The target is an XRE family transcriptional regulator from Pseudomonadaceae.

Target sequence: MSATDLPKKLDELLGSGMTYKAIAERAKCDVSTVFRIRNGQISNPSYVAGTAIDQMHAELTKNGKQSLKKSAA

Starting nanobody, numbered sequentially along the chain: EVQLLESGGGLVQPGGSLRLSCAASGFTSDDYSDSWVRQAPGKGPEWVSGIRSAGGSTYYADSVKGRFTISRDNSKNTLYLQMNSLRAEDTAVYYCAREELLDDGDVGMYRGQGTLVTVSS

Structure prediction before any mutation:
């Protein structure tokens, strides 16, 4: 499973106001796994986690404004 | 006690350059991720750039790629952001941020007080 640019995608998701908990829940993994993917310590994350991160990032760029403010609630 | 302290902000003309510094102290983990985040007046936070503690890989938001350079001096425990070709839309309070994995499996998230960068003629 290719892990293309997941650390950067996670940087952008967290910087937009999403939490580790929210990302982990959607990625079906522990918060610690999300941290390690972001930090480059997991070179081959699971298909489920990688796909979920890709999808969350695509939603962020597609909508432009939607999830940034709401994830802080 | 942990601390992140930003410096180097100021007023600069469009096209100018600034170098931001972030001194980190009190951290004991080798597993961390450092980043710069900015917040323009009246807007939400925006991730700017990140650097990993292991391997030193760097990442940039598309809006700053080619103009900003993140770096880290481990001997001084200091994070840097070199900002070139500054534009009015770069005006913001810039925060350095560190995230580290805690023993209970949660992530500790730390941010400094910020340093103001104003790009204006």
């Amino acid at each position: 499973m290719s892990a293309t640019d997941l650390p950067k995608k996670l940087d952008e998701l967290l910087g937009s106001g999403m939490t580790y908990k929210a990302i982990a829940e959607r990625a079906k993994c522990d918060v610690s796994t999300v941290f390690r993917i972001r930090n480059g310590q997991i070179s081959n994350p699971s298909y489920v986690a990688g796909t979920a991160i890709d999808q969350m990032h695509a939603e962020l760029t597609k909508n432009g404004k939607q999830s940034l403010k709401k994830s802080a609630a | 006690e942990v601390q992140l302290l930003e410096s180097g902000g100021g007023l600069v003309q469009p096209g100018g350059s600034l170098r931001l510094s972030c001194a980190a102290s009190g951290f004991t983990s080798d597993d961390y991720s450092d980043s710069w985040v900015r917040q323009a007046p009246g807007k939400g936070p925006e991730w700017v750039s990140g650097i990993r503690s292991a391997g030193g890989s760097t990442y940039y938001a598309d809006s700053v790629k080619g103009r900003f350079t993140i770096s880290r001096d481990n001997s001084k425990n200091t994070l840097y952001l070199q900002m070139n070709s500054l534009r009015a839309e770069d005006t913001a309070v810039y925060y350095c941020a560190r995230e580290e994995l805690l023993d209970d499996g949660d992530v500790g998230m730390y941010r400094g007080q910020g340093t103001l960068v104003t790009v204006s003629s």

Every structure here is computed, and every binding outcome is inferred from those models rather than measured.

Q: What happens on changing the binder's methionine 109 to tyrosine, in CDR3?

A: Predicted binding stays about the same. Met109 only grazes the target's Tyr20, and the mutant cannot be placed reliably enough to say what the new ring does. The starting design remains the parent, the one on which further swaps are made.

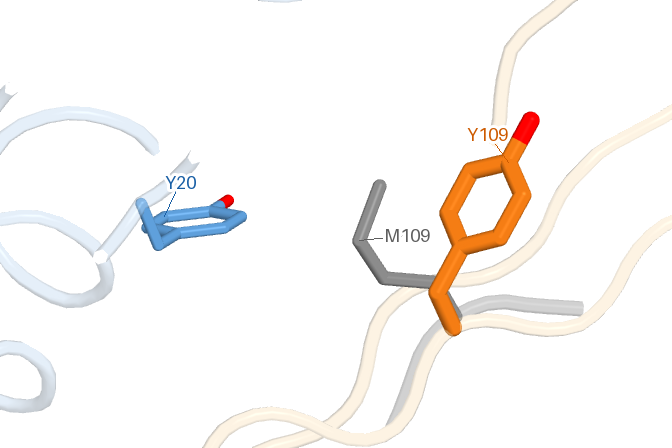
Methionine 109 to tyrosine near target Tyr20, with the old side chain gray, the new one orange and the target blue. Dashes in these pictures mark polar contacts in a single prediction; the text follows the consensus of the predictions, so the two can differ.

Q: How about aspartate 31 to glutamine, in CDR1?

A: The swap is predicted to leave binding essentially unchanged and is not kept. Both side chains hydrogen-bond to the target's Gln41, so that contact seems not to need a negative charge.

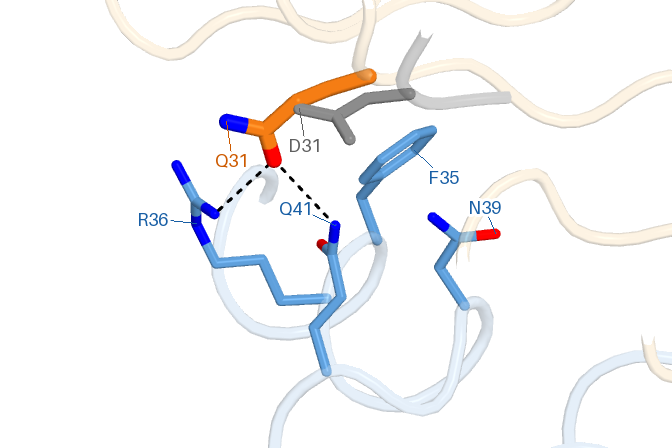
Aspartate 31 to glutamine, with target Phe35, Arg36, Asn39 and Gln41.

Q: What comes of pairing tyrosine 59 to aspartate, in CDR2, with glycine 105 to arginine, in CDR3?

A: Predicted binding holds level, and the parent stays. Tyr59 rests against the target's Pro7 and Lys8, while Asp59 keeps the Lys8 contact but sits near the target's like-charged Asp5 and Asp11. Position 105 hardly reaches the target either way. The binder's Asp104 gains a backbone hydrogen bond with target Ser32, and its Arg52 stops packing against target Arg38, so gains and losses may cancel.

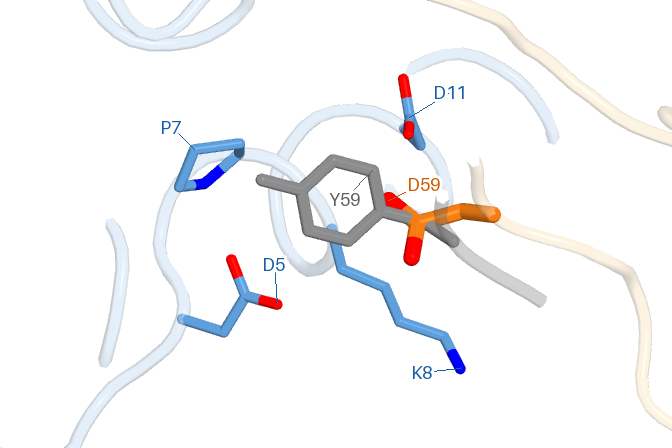
Tyrosine 59 to aspartate, with target Asp5, Pro7, Lys8 and Asp11.

Q: And tyrosine 59 to aspartate alone?

A: This is predicted to boost binding greatly, and the mutant becomes the parent. Asp59 gives up the target's Pro7 but still lies against Lys8, whose positive charge plausibly suits an acid better than an aromatic ring. Elsewhere, the binder's Pro45 and Met109 settle against target Ser16 and Tyr20 respectively, and its Arg52 no longer crowds the like-charged target Arg38. Arg105 apparently masked the benefit in the previous mutant.

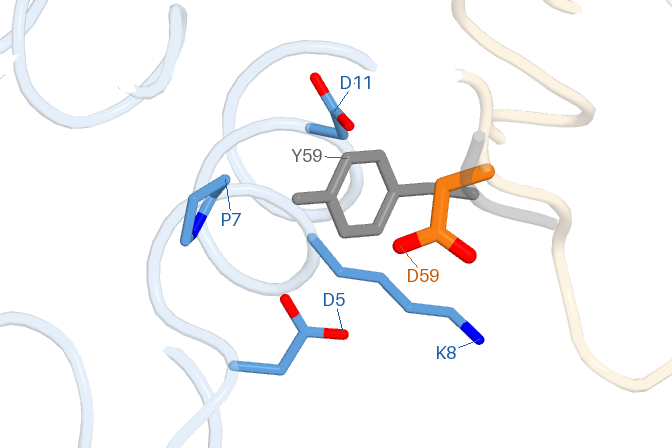
Tyrosine 59 to aspartate as a single swap, beside target Asp5, Pro7, Lys8 and Asp11.

Q: What follows from aspartate 31 to tryptophan with methionine 109 to arginine?

A: The pair is predicted to diminish binding and is dropped. Asp31, which in this parent leans on the target's Phe35, gives way to a bulky ring lying against Gln41 instead. Arg109 preserves methionine's contact with target Tyr20. The binder's Ser53 even gains hydrogen bonding to target Asn39, so the contacts do not readily explain the loss.

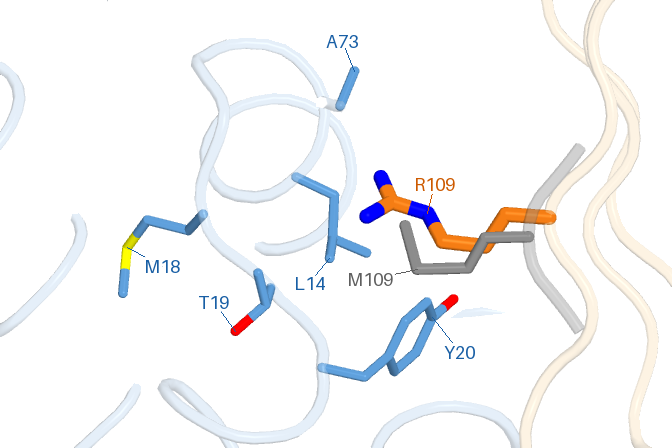
Methionine 109 to arginine, with target Leu14, Met18, Thr19 and Tyr20.

Q: How does aspartate 59 to phenylalanine fare alongside methionine 109 to valine?

A: Binding is predicted to diminish, so neither swap stays. Phe59 still meets the target's Lys8 and Val109 its Tyr20, but the binder's Pro45 leaves target Ser16. Removing the negative charge beside Lys8 is a plausible cause, though the shorter valine could also contribute.

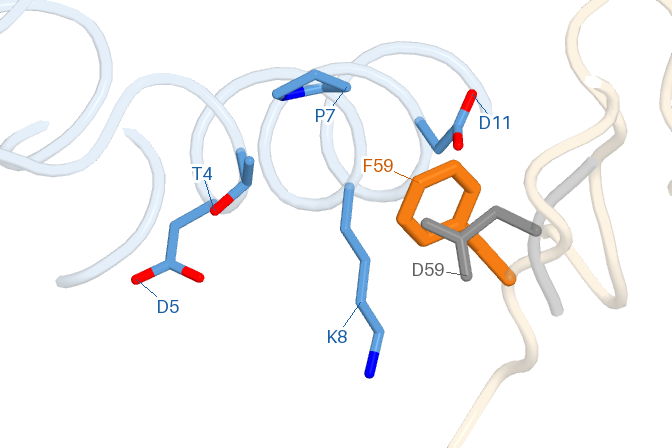
Aspartate 59 to phenylalanine, among target Asp5, Pro7, Lys8 and Asp11.

Q: What about serine 53 to alanine, in CDR2, with methionine 109 to tyrosine?

A: Together they are predicted to diminish binding, and the parent stands. Position 53 only brushes the target's Asn39 with or without its hydroxyl. Tyr109 loses methionine's packing against target Tyr20 and finds no stable substitute, which may outweigh a new contact between the binder's Arg52 and target Pro7.

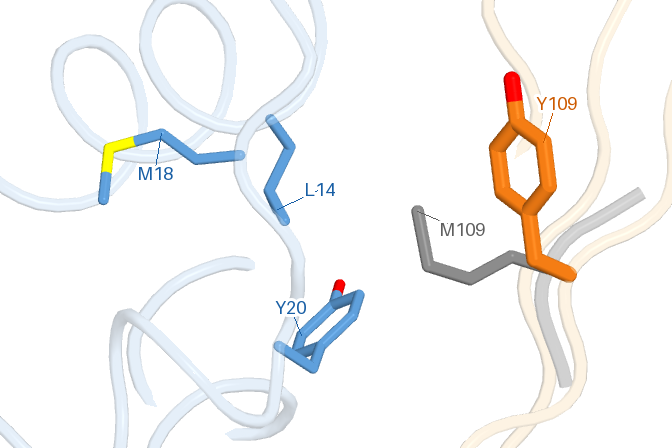
Methionine 109 to tyrosine, with target Leu14, Met18 and Tyr20.

Q: What if CDR1 takes both serine 33 to arginine and serine 35 to arginine?

A: These swaps are predicted to diminish binding sharply and are discarded. Both serines lie just within reach of the target's Arg38, and Ser33 also skims its Phe35 and Asn39. The mutant has no dependable modelled arrangement, so crowding and charge repulsion near Arg38 are only a reasonable guess.

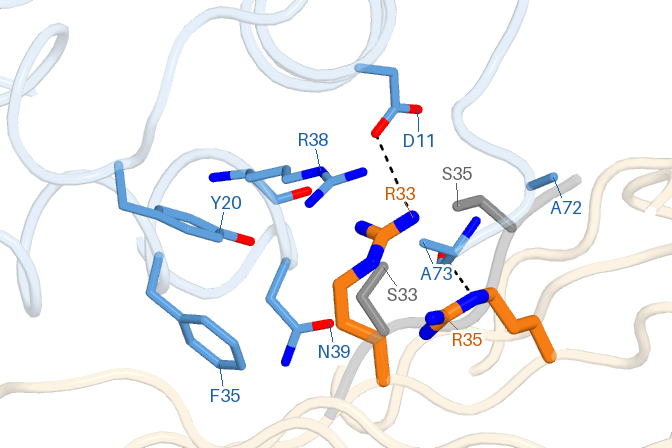
Serines 33 and 35 to arginine, with target Asp11, Tyr20, Phe35, Arg38 and Asn39.

Q: What does methionine 109 to arginine do by itself?

A: It makes little difference to predicted binding, and the parent keeps methionine. Arg109 stays against the target's Tyr20 and adds hydrogen bonds to the backbone of its Leu14 and Met18, perhaps just repaying the cost of taking a charge out of water. This points toward Trp31 as the liability when the two were combined.

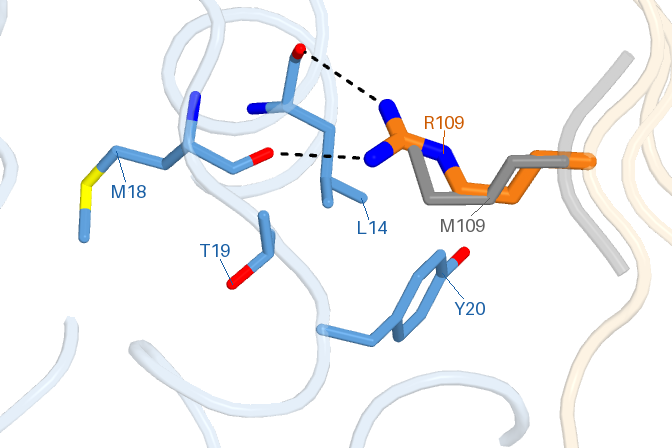
Methionine 109 to arginine as a single swap, near target Leu14, Met18, Thr19 and Tyr20.

Q: Where does aspartate 59 to serine lead?

A: Serine is predicted to diminish binding, so Asp59 stays. Ser59 hydrogen-bonds to the target's Asp11 but no longer rests on Lys8. Being small and polar seems insufficient here, which supports a role for aspartate's charge.

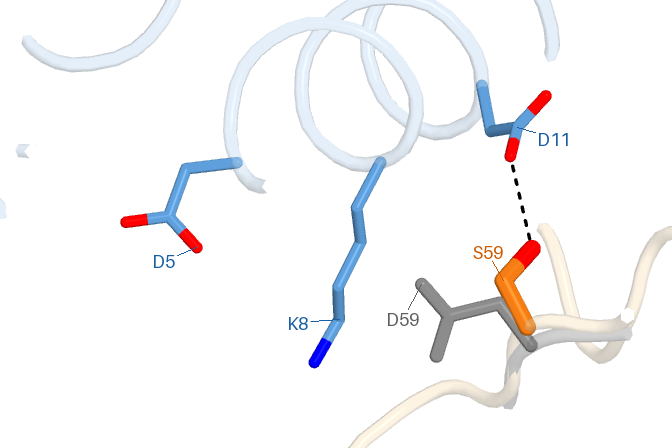
Aspartate 59 to serine, with target Asp5, Lys8 and Asp11.

Q: What is the effect of arginine 52 to isoleucine plus aspartate 59 to threonine, both in CDR2?

A: Predicted binding diminishes steeply, and the mutant is set aside. In the parent, Arg52 forms a salt bridge with the target's Asp11, hydrogen-bonds to its Arg38 backbone and lies against its Asn39. Isoleucine's side chain can make neither polar contact, and threonine removes the charge beside target Lys8. Both losses may matter, but the mutant's placement is too uncertain to show its contacts.

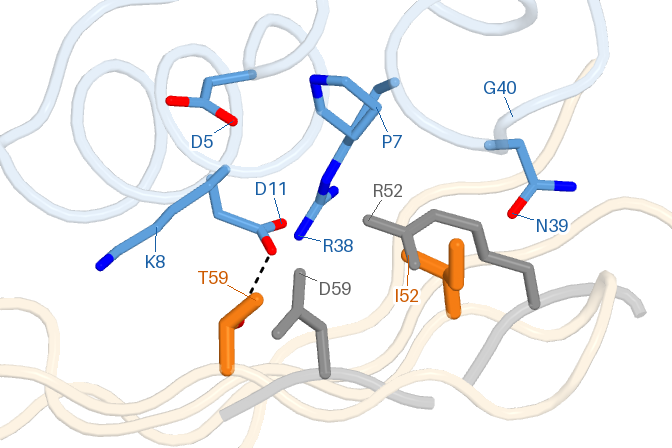
Arginine 52 to isoleucine and aspartate 59 to threonine, with target Lys8, Asp11, Arg38 and Asn39.

Q: How does the binder respond to serine 53 to threonine with glutamate 99 to aspartate, in CDR3?

A: The combination is predicted to boost binding, and both swaps enter the parent. Thr53 grazes the target's Asn39 as serine did. Asp99 retains glutamate's salt bridge to target Arg38, along with its hydrogen bond and packing at target Tyr20. The unchanged contacts leave the gain unexplained, although a shorter acid might hold the same partners while giving up less flexibility.

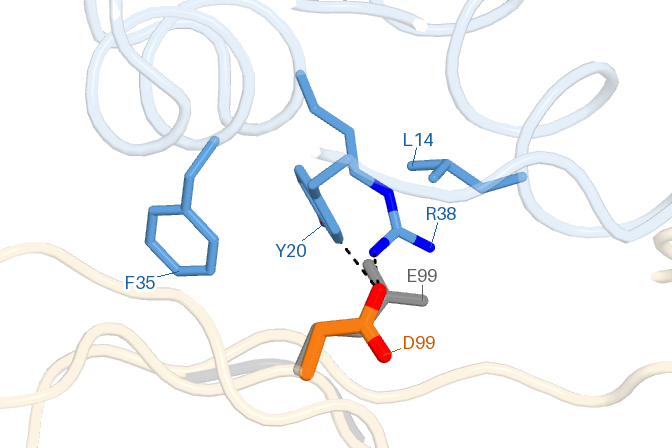
Glutamate 99 to aspartate, among target Leu14, Tyr20, Phe35 and Arg38.

Q: Suppose serine 33 to glycine accompanies a return of aspartate 99 to glutamate?

A: That is predicted to diminish binding, and the parent is retained. Glu99 keeps the salt bridge to target Arg38 and touches Tyr20 and Phe35, but lacks the Tyr20 hydrogen bond. Gly33 loses serine's faint contact with Arg38 and may loosen the loop. The result fits a preference for Asp99 without isolating it.

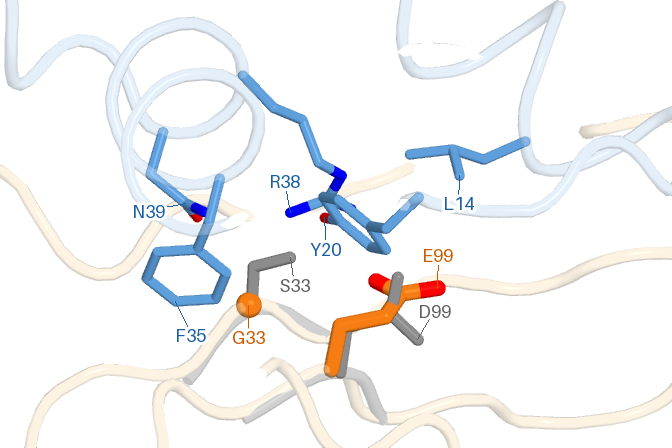
Aspartate 99 to glutamate and serine 33 to glycine, with target Tyr20, Phe35, Arg38 and Asn39.

Q: What of tyrosine 32 to threonine, in CDR1, with glutamate 100 to aspartate, in CDR3?

A: Binding is predicted to diminish greatly, so both are rejected. Tyr32 only skims the target's Phe35 and Asn39, and Thr32 just Phe35. Asp100 loses glutamate's marginal touch on Phe35, while the binder's Asp99 gains packing there. Such small changes hardly explain so large a drop, and the original residues may instead support the shape of the loops.

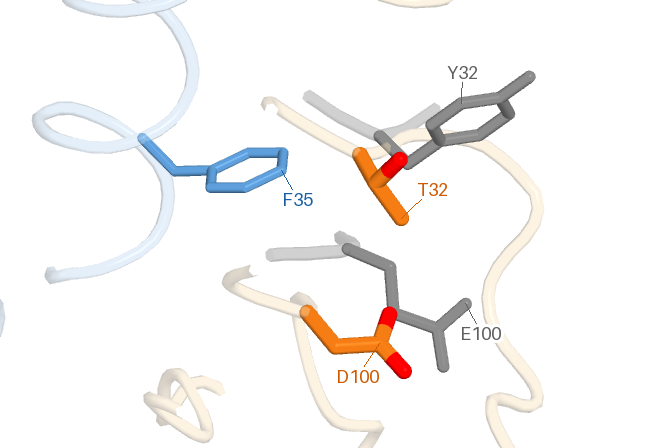
Tyrosine 32 to threonine and glutamate 100 to aspartate, beside target Phe35.

Q: What results from aspartate 31 to valine with arginine 52 to tryptophan?

A: The swaps are predicted to diminish binding severely and are not carried forward. Val31 sits more firmly on the target's Phe35, and Trp52 lies against its Pro7, Arg38 and Asn39. However, Arg52's salt bridge to target Asp11 and hydrogen bond to the Arg38 backbone vanish, as does the binder's Pro45 contact with target Ser16. Extra hydrophobic packing seems a poor replacement for those polar links.

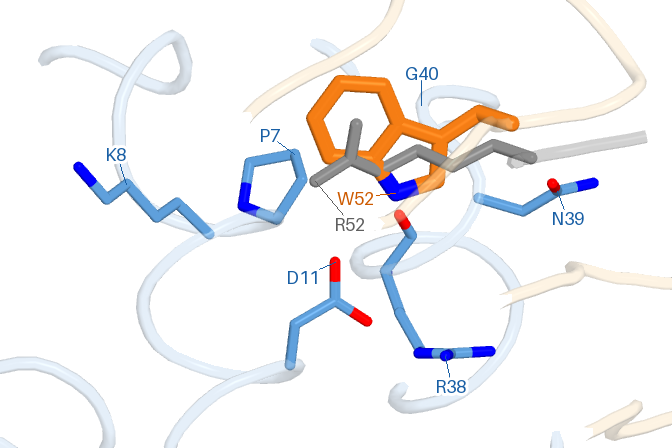
Arginine 52 to tryptophan, with target Pro7, Asp11, Arg38 and Asn39.

Q: How does serine 33 to asparagine do with methionine 109 to arginine?

A: This pairing is predicted to boost binding, making the mutant the parent. Where serine barely reached, Asn33 rests on the target's Arg38 and hydrogen-bonds to its Asn39. Arg109 keeps the contact with target Tyr20, adds packing against Leu14 and hydrogen-bonds to the Leu14 and Met18 backbone, despite lying near the like-charged Arg38. Arg109 alone was neutral in an earlier parent, so Asn33 or the combination may be responsible.

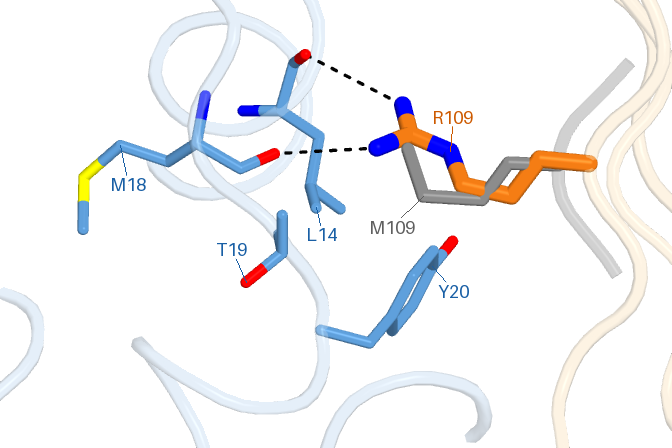
Methionine 109 to arginine, alongside target Leu14, Met18, Thr19 and Tyr20.

That mutant is the best design overall: EVQLLESGGGLVQPGGSLRLSCAASGFTSDDYNDSWVRQAPGKGPEWVSGIRTAGGSTDYADSVKGRFTISRDNSKNTLYLQMNSLRAEDTAVYYCARDELLDDGDVGRYRGQGTLVTVSS

It differs from the start by Asn33, Thr53, Asp59, Asp99 and Arg109, which together are predicted to boost binding greatly. Confidence in its modelled interface is moderate.

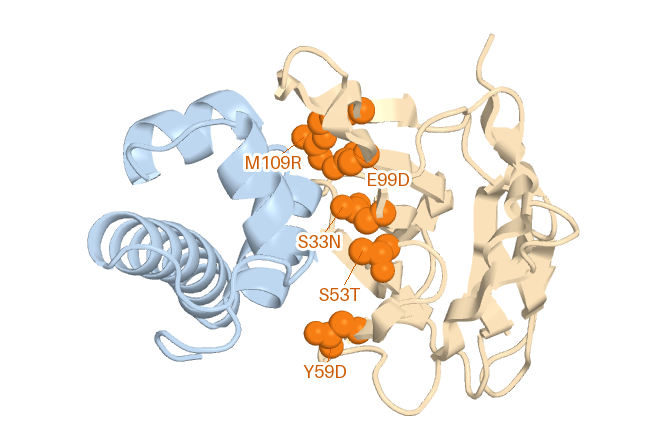
The final complex, with the target pale blue, the binder pale orange and side chains that differ from the start as orange spheres.

The predictions favor a binder that complements this target's charges: Arg52 for the target's Asp11, Asp59 and framework Asp62 for its Lys8, and an acid at 99, probably aspartate, for its Arg38 and Tyr20. The binder's Leu101 and Val107 supply hydrophobic cover around target Phe35, and framework Trp47 lies against target Lys8, Asp11 and Glu12, though none of these three was varied. A modest polar side chain at 33, reaching target Asn39, is favored in company with Arg109, which reaches the target's backbone.

The models disfavor mutants that replace Arg52 with a hydrophobic residue, remove the charge at 59, put arginines at both 33 and 35, or shorten Tyr32 and Glu100 together. Most of those warnings come from paired swaps, so the preference for aspartate at 59 is the most directly supported.